The target is shikimate kinase from Bacteroidales, an enzyme of the pathway that makes aromatic amino acids. The sequence used here may be one domain of the protein.

Target sequence: METSPNNSKVDTIISSIIQPALIAKNCTRIFLVGFMGTGKTTFGKKLSQKIHFSFIDTDLYIENNFHKTINEIFAEKGEEGFRTIETKILAEIAEIENVVIATGGGTPCFNNNMALMNSKGLTIYLETPTPDIAQRLITGKTKRPLLKDKTSEEIVEFIEEILPKRSTYYKKADLTINVVEN

The binder is a 71-residue minibinder. Two of its helices face the target.

Starting design: QRPMTKADENELLLGFLELWDKSRERIEEIAMFDRSDDEDDRRRRVRELIEELDKAFEELYDAFRRRYFAQ

Predicted complex (target, then binder):
Amino acid sequence: METSPNNSKVDTIISSIIQPALIAKNCTRIFLVGFMGTGKTTFGKKLSQKIHFSFIDTDLYIENNFHKTINEIFAEKGEEGFRTIETKILAEIAEIENVVIATGGGTPCFNNNMALMNSKGLTIYLETPTPDIAQRLITGKTKRPLLKDKTSEEIVEFIEEILPKRSTYYKKADLTINVVEN
Amino acid sequence: QRPMTKADENELLLGFLELWDKSRERIEEIAMFDRSDDEDDRRRRVRELIEELDKAFEELYDAFRRRYFAQ
């Protein structure tokens, strides 16, 4: 598989934007935030390899600590209970050095977590344009069981109602980067 | 339990969509690295696991909605 254009753009973003910002903030942690489907895990793994940092996915870290899936935690404790656990785990991860941390799409939006991350490391919003998000959900709606009963118009309305609210948190990041476009 | 607003319901749905996407991605990632034997049998097992995951997600989401809407 030839990935030259996207790899070259990502390498340039890392060397020309991310590494200088990391040095300027004088920190050893990078937090990735953004809406679902923005490639936080893929980009995070590549970034961590390039700068010789370890990599943590917060959802996986939570699952490993609780020996339960996120679904099971939601079922047992509800969303409020999950968000309490998430904030505690995020605070633990925020003390690890030389790490790239991919967060869940909701992580920045609860319990002042965005402020915590901004105080503990370099925050990067991986932005995907709104039309691309909506199109992604529309073209895949029959694959997503939770969207199977929604019309295309209902899916667009859902995105238009929720993404601006999420974006107000994501835009508080130190950097905004679009790594999926070419 | 308190009633959900429309905004609460939209946030719940978004959270479940995010979890479903991540769970499916993990299953597909694991399948990519587990190529020791019969490729067709491995693909069939992955499809069956994804179908089980899909069903579990729908049941969990519906249970959450009922807990917050009907209470």

The site on the target is mostly helical, with a few loops and strand residues at its edge. It mixes three surfaces: a greasy one (F74, L146, F158, I162), a basic one (R83, K143, R144, K148, R166) and scattered acids (D57, E63, E79, E161). The binder's helix 1 runs along most of this site, from K6 to E29. Its helix 2 adds contacts from D54 to F64, mainly to target N71, A75, P145 and L146.

Nothing here was tested in the lab: the structures and the effects on binding all come from computer models. Each design below alters the reference, which is the best design so far.

### G15D and W20Y

Q: Two changes arrive together on helix 1. G15 has no lasting contact with the target, and G15D gives it an acidic side chain. W20 lies against target K143, R144 and P145, and W20Y swaps one aromatic for a smaller one with a hydroxyl. What happens to predicted binding?

A: This design comes out ahead in the prediction and becomes the reference. D15 forms salt bridges with target R83 and R166, although it also sits near the acidic E79. Y20 keeps R144 and P145 and hydrogen-bonds to the backbone of K143. An acid facing two arginines is a plausible help, but the pair was not separated, so neither change can claim the gain.

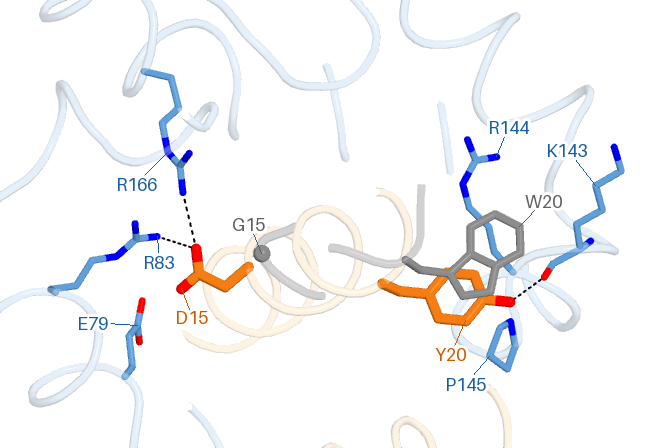
Close-up of G15D and W20Y with target residues E79, R83, K143, R144, P145 and R166; old side chains are gray, new ones orange and target residues blue. These views use one predicted model apiece and draw its polar contacts as dashes; a bond that most other predictions lack is treated as absent in the text.

### E11S

Q: E11, on helix 1, touches target I162 and forms a salt bridge with target R166. E11S removes the charge and leaves a small polar side chain. Is the salt bridge missed?

A: Apparently not: the design is expected to be a stronger binder, and S11 joins the reference. S11 hydrogen-bonds to R166 through both its side chain and its backbone, while binder E18 picks up a salt bridge with target K40. One likely reason is that R166 already has an acidic partner in D15, so a small polar residue is enough here.

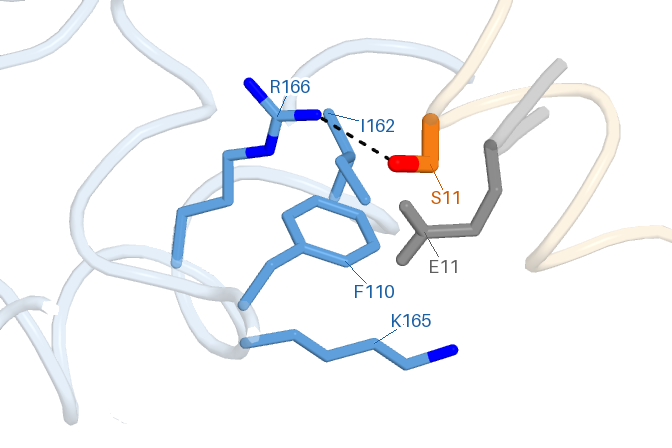
Close-up of E11S with target residues F110, I162, K165 and R166.

### K6R

Q: K6, near the start of helix 1, makes only marginal contact with target E161. K6R keeps the positive charge on a different side chain. Does that matter?

A: Predicted binding is unchanged, so the reference keeps K6. R6 does form a salt bridge with E161, and binder D15 gains a hydrogen bond to the backbone of target G106. These extra contacts bring no predicted benefit, perhaps because the charge at position 6 is the same as before.

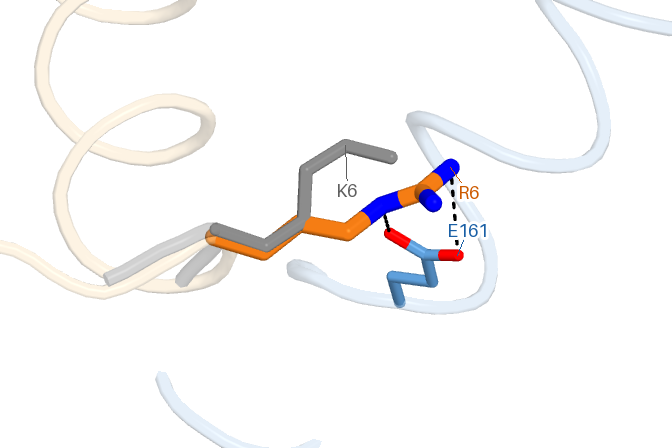
Close-up of K6R with target residue E161.

### A7S, D54E and F57W

Q: Three changes come at once. On helix 1, A7 lightly touches target I162 and K165, and A7S adds a hydroxyl. On helix 2, D54 rests on target P145, and D54E lengthens that acid. Also on helix 2, F57 sits against target N71, and F57W enlarges the aromatic. What does the set do?

A: The modelled interaction gets stronger, and all three changes enter the reference. S7 now hydrogen-bonds to target E161 and K165. E54 still rests on P145, and W57 still covers N71. Elsewhere, D15 gains a hydrogen bond to the backbone of G106, while L19 loses its contact with target F74. The new polar contacts of S7 may contribute, but the gain belongs to the set.

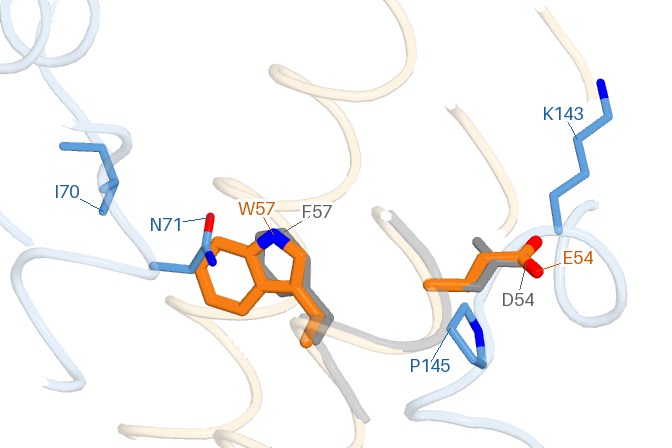
Close-up of F57W and D54E with target residues I70, N71, K143 and P145.

### P3K

Q: P3 lies in the loop before helix 1 and has no lasting contact with the target. P3K puts a long, positively charged side chain there. Can it find a partner?

A: It finds none, and the design is predicted to bind about as well as the reference, which stays as it was. K3 has no lasting contact either, which fits the lack of effect.

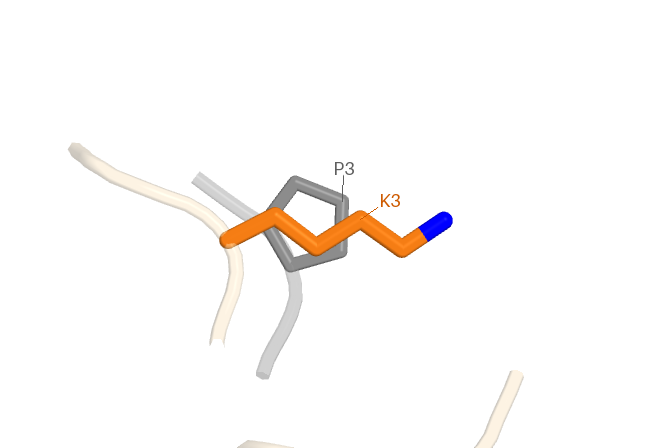
Close-up of P3K, where no target residue is close enough to be drawn.

### R24L

Q: R24, on helix 1, lies against target K143, a residue with the same charge. R24L replaces the arginine with a greasy, uncharged side chain. Which way does the prediction move?

A: It hardly moves, and R24 is retained. L24 makes no lasting contact, and binder Y20 loses its hold on target R144. Since two positive residues make poor partners, R24 was probably contributing little.

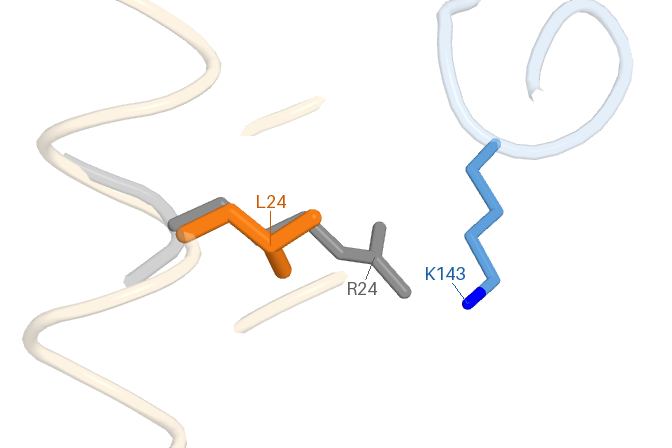
Close-up of R24L with target residue K143.

### L14A, W57T and F64Q

Q: This design trims three large side chains. L14, on helix 1, is surrounded by target F35, M36, F158, I162 and R166, and L14A shortens it. On helix 2, W57 covers target N71 and F64 meets target F74 and G78; W57T and F64Q make both smaller and polar. How much is lost?

A: Nothing clear: predicted binding is level with the reference, which remains in place. A14 keeps only F35 and F158. T57 moves to P145 and L146, and Q64 keeps F74 while hydrogen-bonding to its backbone. Binder Y68 also gains a hydrogen bond to target E79. Losses and gains may offset each other, but the combined result cannot show what each position is worth.

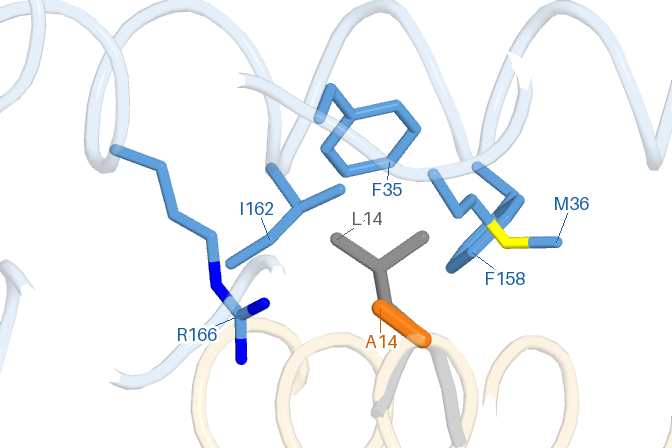
Close-up of L14A with target residues F35, M36, F158, I162 and R166.

### K22Q

Q: K22, on helix 1, forms salt bridges with target D57 and D59. K22Q keeps a polar side chain but removes the charge. Are those salt bridges important to the prediction?

A: They seem not to be, because predicted binding holds steady; K22 stays in the reference. Q22 has only a faint contact with D59. The contacts alone don't explain why losing two salt bridges costs so little.

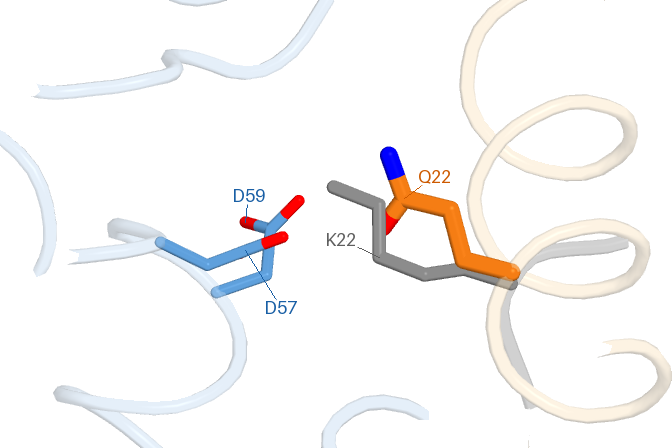
Close-up of K22Q with target residues D57 and D59.

### R26Q

Q: One turn further along helix 1, R26 touches target L60 and forms a salt bridge with target E63. R26Q again trades charge for a neutral polar group. Does this position behave like its neighbor?

A: It does: no real difference is predicted, and R26 is kept. Q26 has only slight contact with L60 and E63. As at position 22, a salt bridge near this end of helix 1 appears to add little to the prediction.

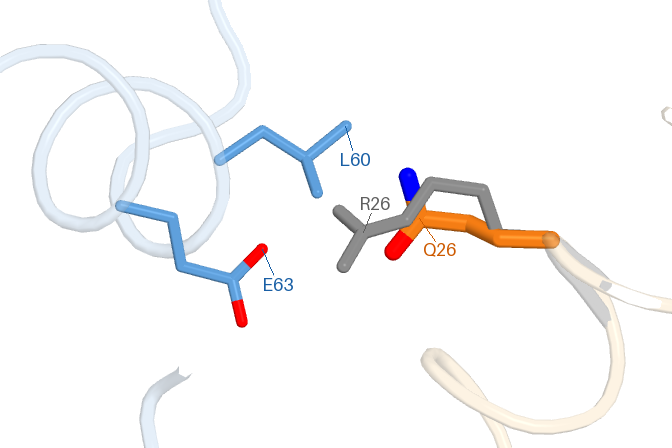
Close-up of R26Q with target residues L60 and E63.

### D15N

Q: D15 forms salt bridges with target R83 and R166, hydrogen-bonds to the backbone of G106, and sits uncomfortably near the acidic E79. D15N keeps nearly the same size but removes the negative charge. Is relief from E79 worth more than the salt bridges?

A: No: there is a large predicted loss, and D15 stays. N15 hydrogen-bonds to E79, R83 and R166, so it is still well connected. However, S11 loses its hydrogen bonds to R166, and E18 forms a salt bridge with R166 instead. The likely reason is charge, as a neutral side chain answers two arginines less well than an acid does.

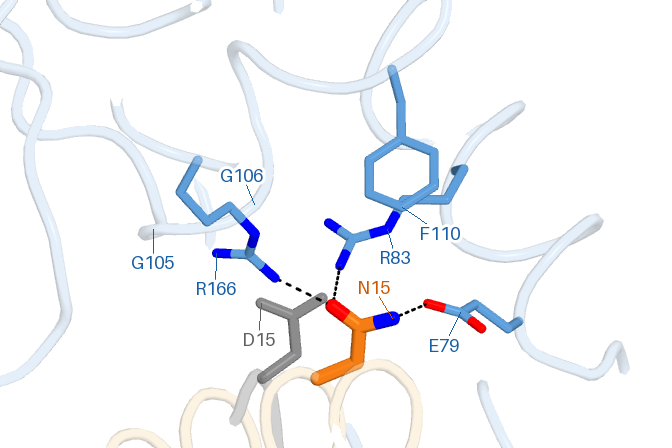
Close-up of D15N with target residues E79, R83, G105, G106, F110 and R166.

### L13E

Q: L13, on helix 1, nestles against target L146 and F158. L13E puts an acid in this greasy spot, though target lysines are not far away. Can a new charge pair make up for lost greasy contact?

A: Not according to the model, where this design falls behind; the reference keeps L13. E13 does reach target K150 in a salt bridge and still touches F158, but its contact with L146 is gone. S7 also loses its hydrogen bond to E161. A charged side chain is probably a poor match for this greasy patch.

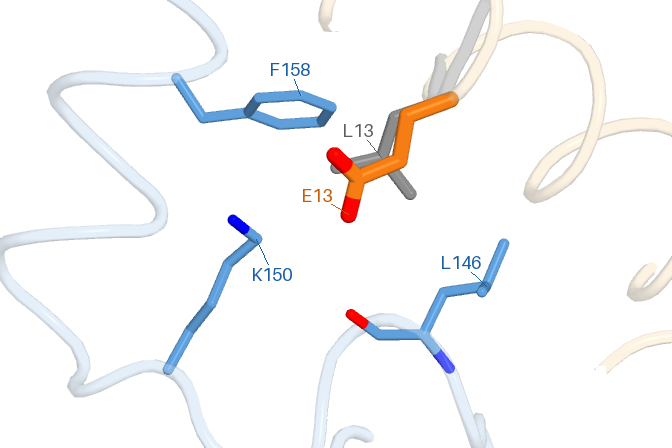
Close-up of L13E with target residues L146, K150 and F158.

### E58L

Q: E58, on helix 2, rests on target P145 and forms a salt bridge with target K148. E58L gives up the charge for a greasy side chain. Which suits this spot better?

A: The prediction shows no preference, and E58 remains. L58 keeps P145 and adds L146 while losing K148. The spot borders both greasy and basic residues, so one kind of contact may simply replace the other.

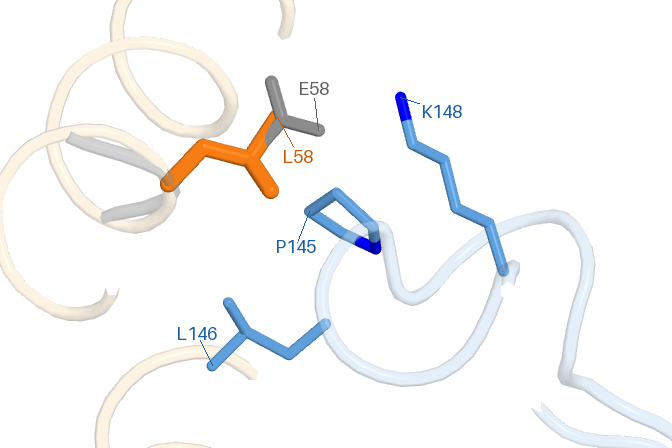
Close-up of E58L with target residues P145, L146 and K148.

### L19F

Q: L19, on helix 1, touches target D59 and I70. L19F brings in a larger, aromatic side chain. Is there room for it?

A: There seems to be, since the design shows a predicted gain and F19 enters the reference. F19 keeps D59 and I70 and also reaches target F74 and F82. The backbone of binder A56 gains a hydrogen bond to target N71. The larger aromatic surface meeting two target phenylalanines is the likely reason.

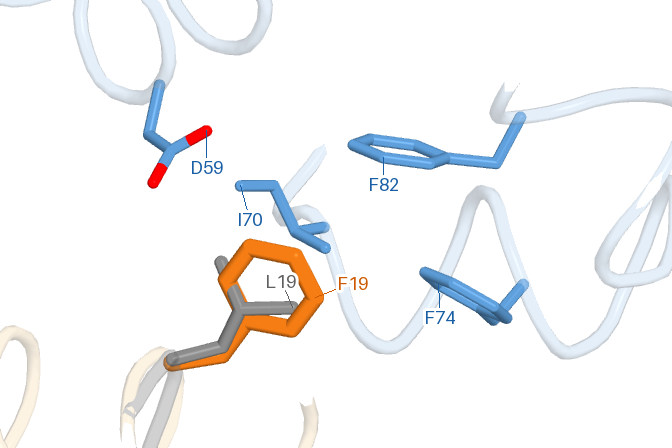
Close-up of L19F with target residues D59, I70, F74 and F82.

### E54D

Q: E54, on helix 2, rests on target P145. E54D restores the shorter acid of the starting design. Does the length of the side chain count here?

A: Not noticeably: predicted binding stays the same, and so does the reference. D54 also rests on P145, though R24 loses its contact with K143. With the same charge and the same neighbor, little difference would be expected.

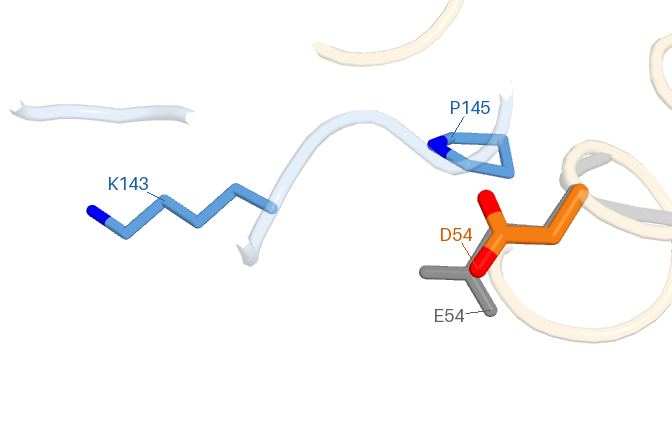
Close-up of E54D with target residues K143 and P145.

### W57T

Q: W57, on helix 2, covers target N71. W57T, seen earlier only in company, is now made alone. What does the tryptophan contribute?

A: The modelled interaction gets weaker without it, so W57 stays. T57 hydrogen-bonds to N71 and touches P145 and L146, yet contacts disappear elsewhere: D15 with the backbone of G106, the backbone of A56 with N71, and L60 with F74. The small side chain probably cannot replace the broad aromatic surface.

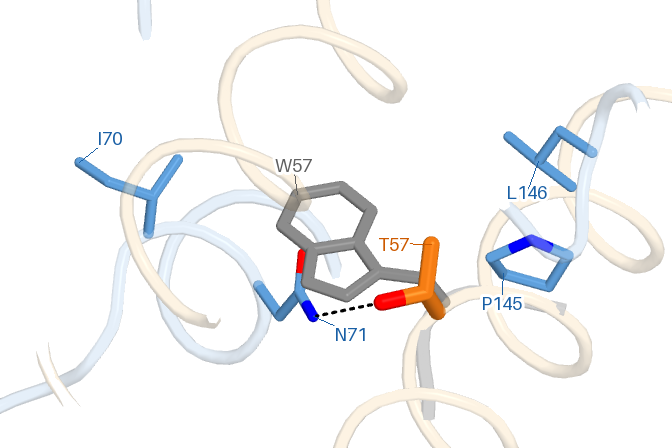
Close-up of W57T with target residues I70, N71, P145 and L146.

### F64N

Q: F64, near the end of the helix 2 contacts, sits against target G78. F64N swaps the aromatic ring for a small polar group. Does the site accept it?

A: This design is expected to be a weaker binder, and F64 is kept. N64 has no lasting contact with the target, and the backbone hydrogen bond from A56 to N71 is lost too. Losing a large greasy side chain at the interface is the probable cause.

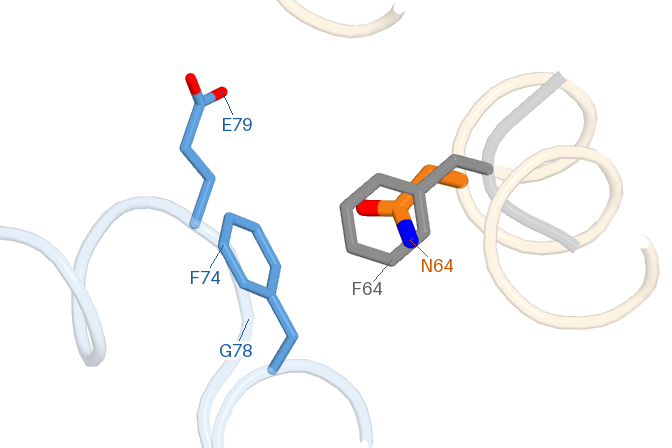
Close-up of F64N with target residues F74, G78 and E79.

### S23Q

Q: S23, on helix 1, has no lasting contact with the target. S23Q offers a longer polar side chain. Will it reach anything useful?

A: It reaches target E63 and N71 with hydrogen bonds, but predicted binding is no better or worse, and S23 remains. The backbone of A56 loses its hydrogen bond to N71, which may cancel some of the benefit.

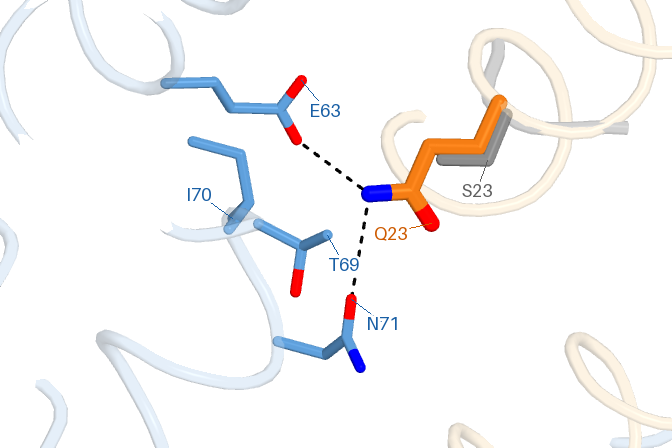
Close-up of S23Q with target residues E63, T69, I70 and N71.

### K6R, revisited

Q: K6R returns, now on a reference that has changed at several other positions. Here K6 has no lasting contact with the target. Does the new setting alter the answer?

A: It does not: the prediction is again flat, and K6 stays. R6 comes only lightly into contact with target E161. Either positive side chain appears to serve equally well.

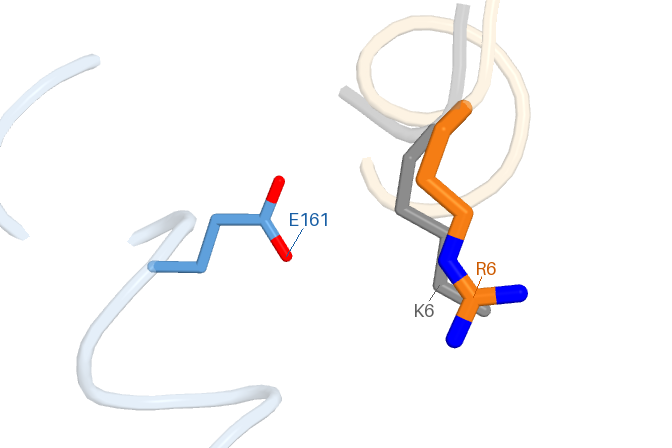
Close-up of K6R on the later reference, with target residue E161.

### The best design

The best design is the reference set by L19F. It differs from the start by A7S, E11S, G15D, L19F, W20Y, D54E and F57W, and is predicted to bind far better than the start.

Final design: QRPMTKSDENSLLLDFLEFYDKSRERIEEIAMFDRSDDEDDRRRRVRELIEELEKAWEELYDAFRRRYFAQ

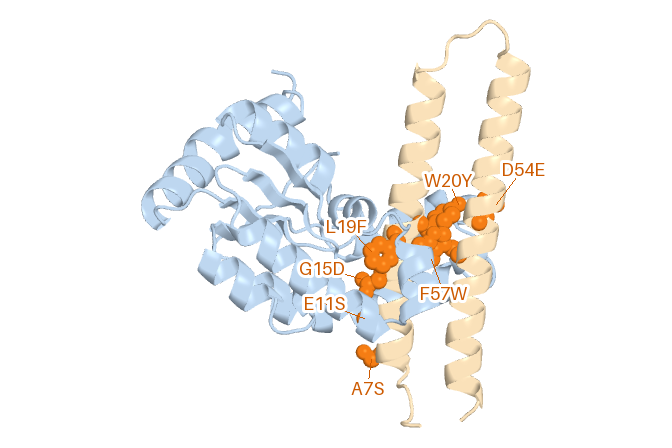
The whole final complex, with the target in pale blue, the binder in pale orange and the side chains that differ from the start as orange spheres.

### What this target wants from a binder

The predictions favor an acid at position 15, facing target R83 and R166. Removing only its charge brings the largest loss seen here, so a neutral look-alike is best avoided. Position 11, beside the same R166, does better with a small polar serine than with a second acid.

The greasy part of the site wants matching side chains. Position 13 favors leucine against L146 and F158, and an acid there is costly. Position 19 favors phenylalanine, which reaches F74 and F82. On helix 2, position 57 favors tryptophan over threonine, and position 64 favors phenylalanine over asparagine. Yet trimming 57 and 64 along with L14 showed no clear loss, so these preferences may depend on the rest of the design.

Tyrosine at 20 and serine at 7 arrived with other changes, so their own value is unproven. Positions 6, 22, 24, 26, 54 and 58 tolerate the swaps tried, even where salt bridges vanish. The general lesson is that counting new contacts is not enough: the predictions reward charge at position 15 and greasy or aromatic bulk against the target's greasy patches, while extra polar contacts at the edge often change nothing.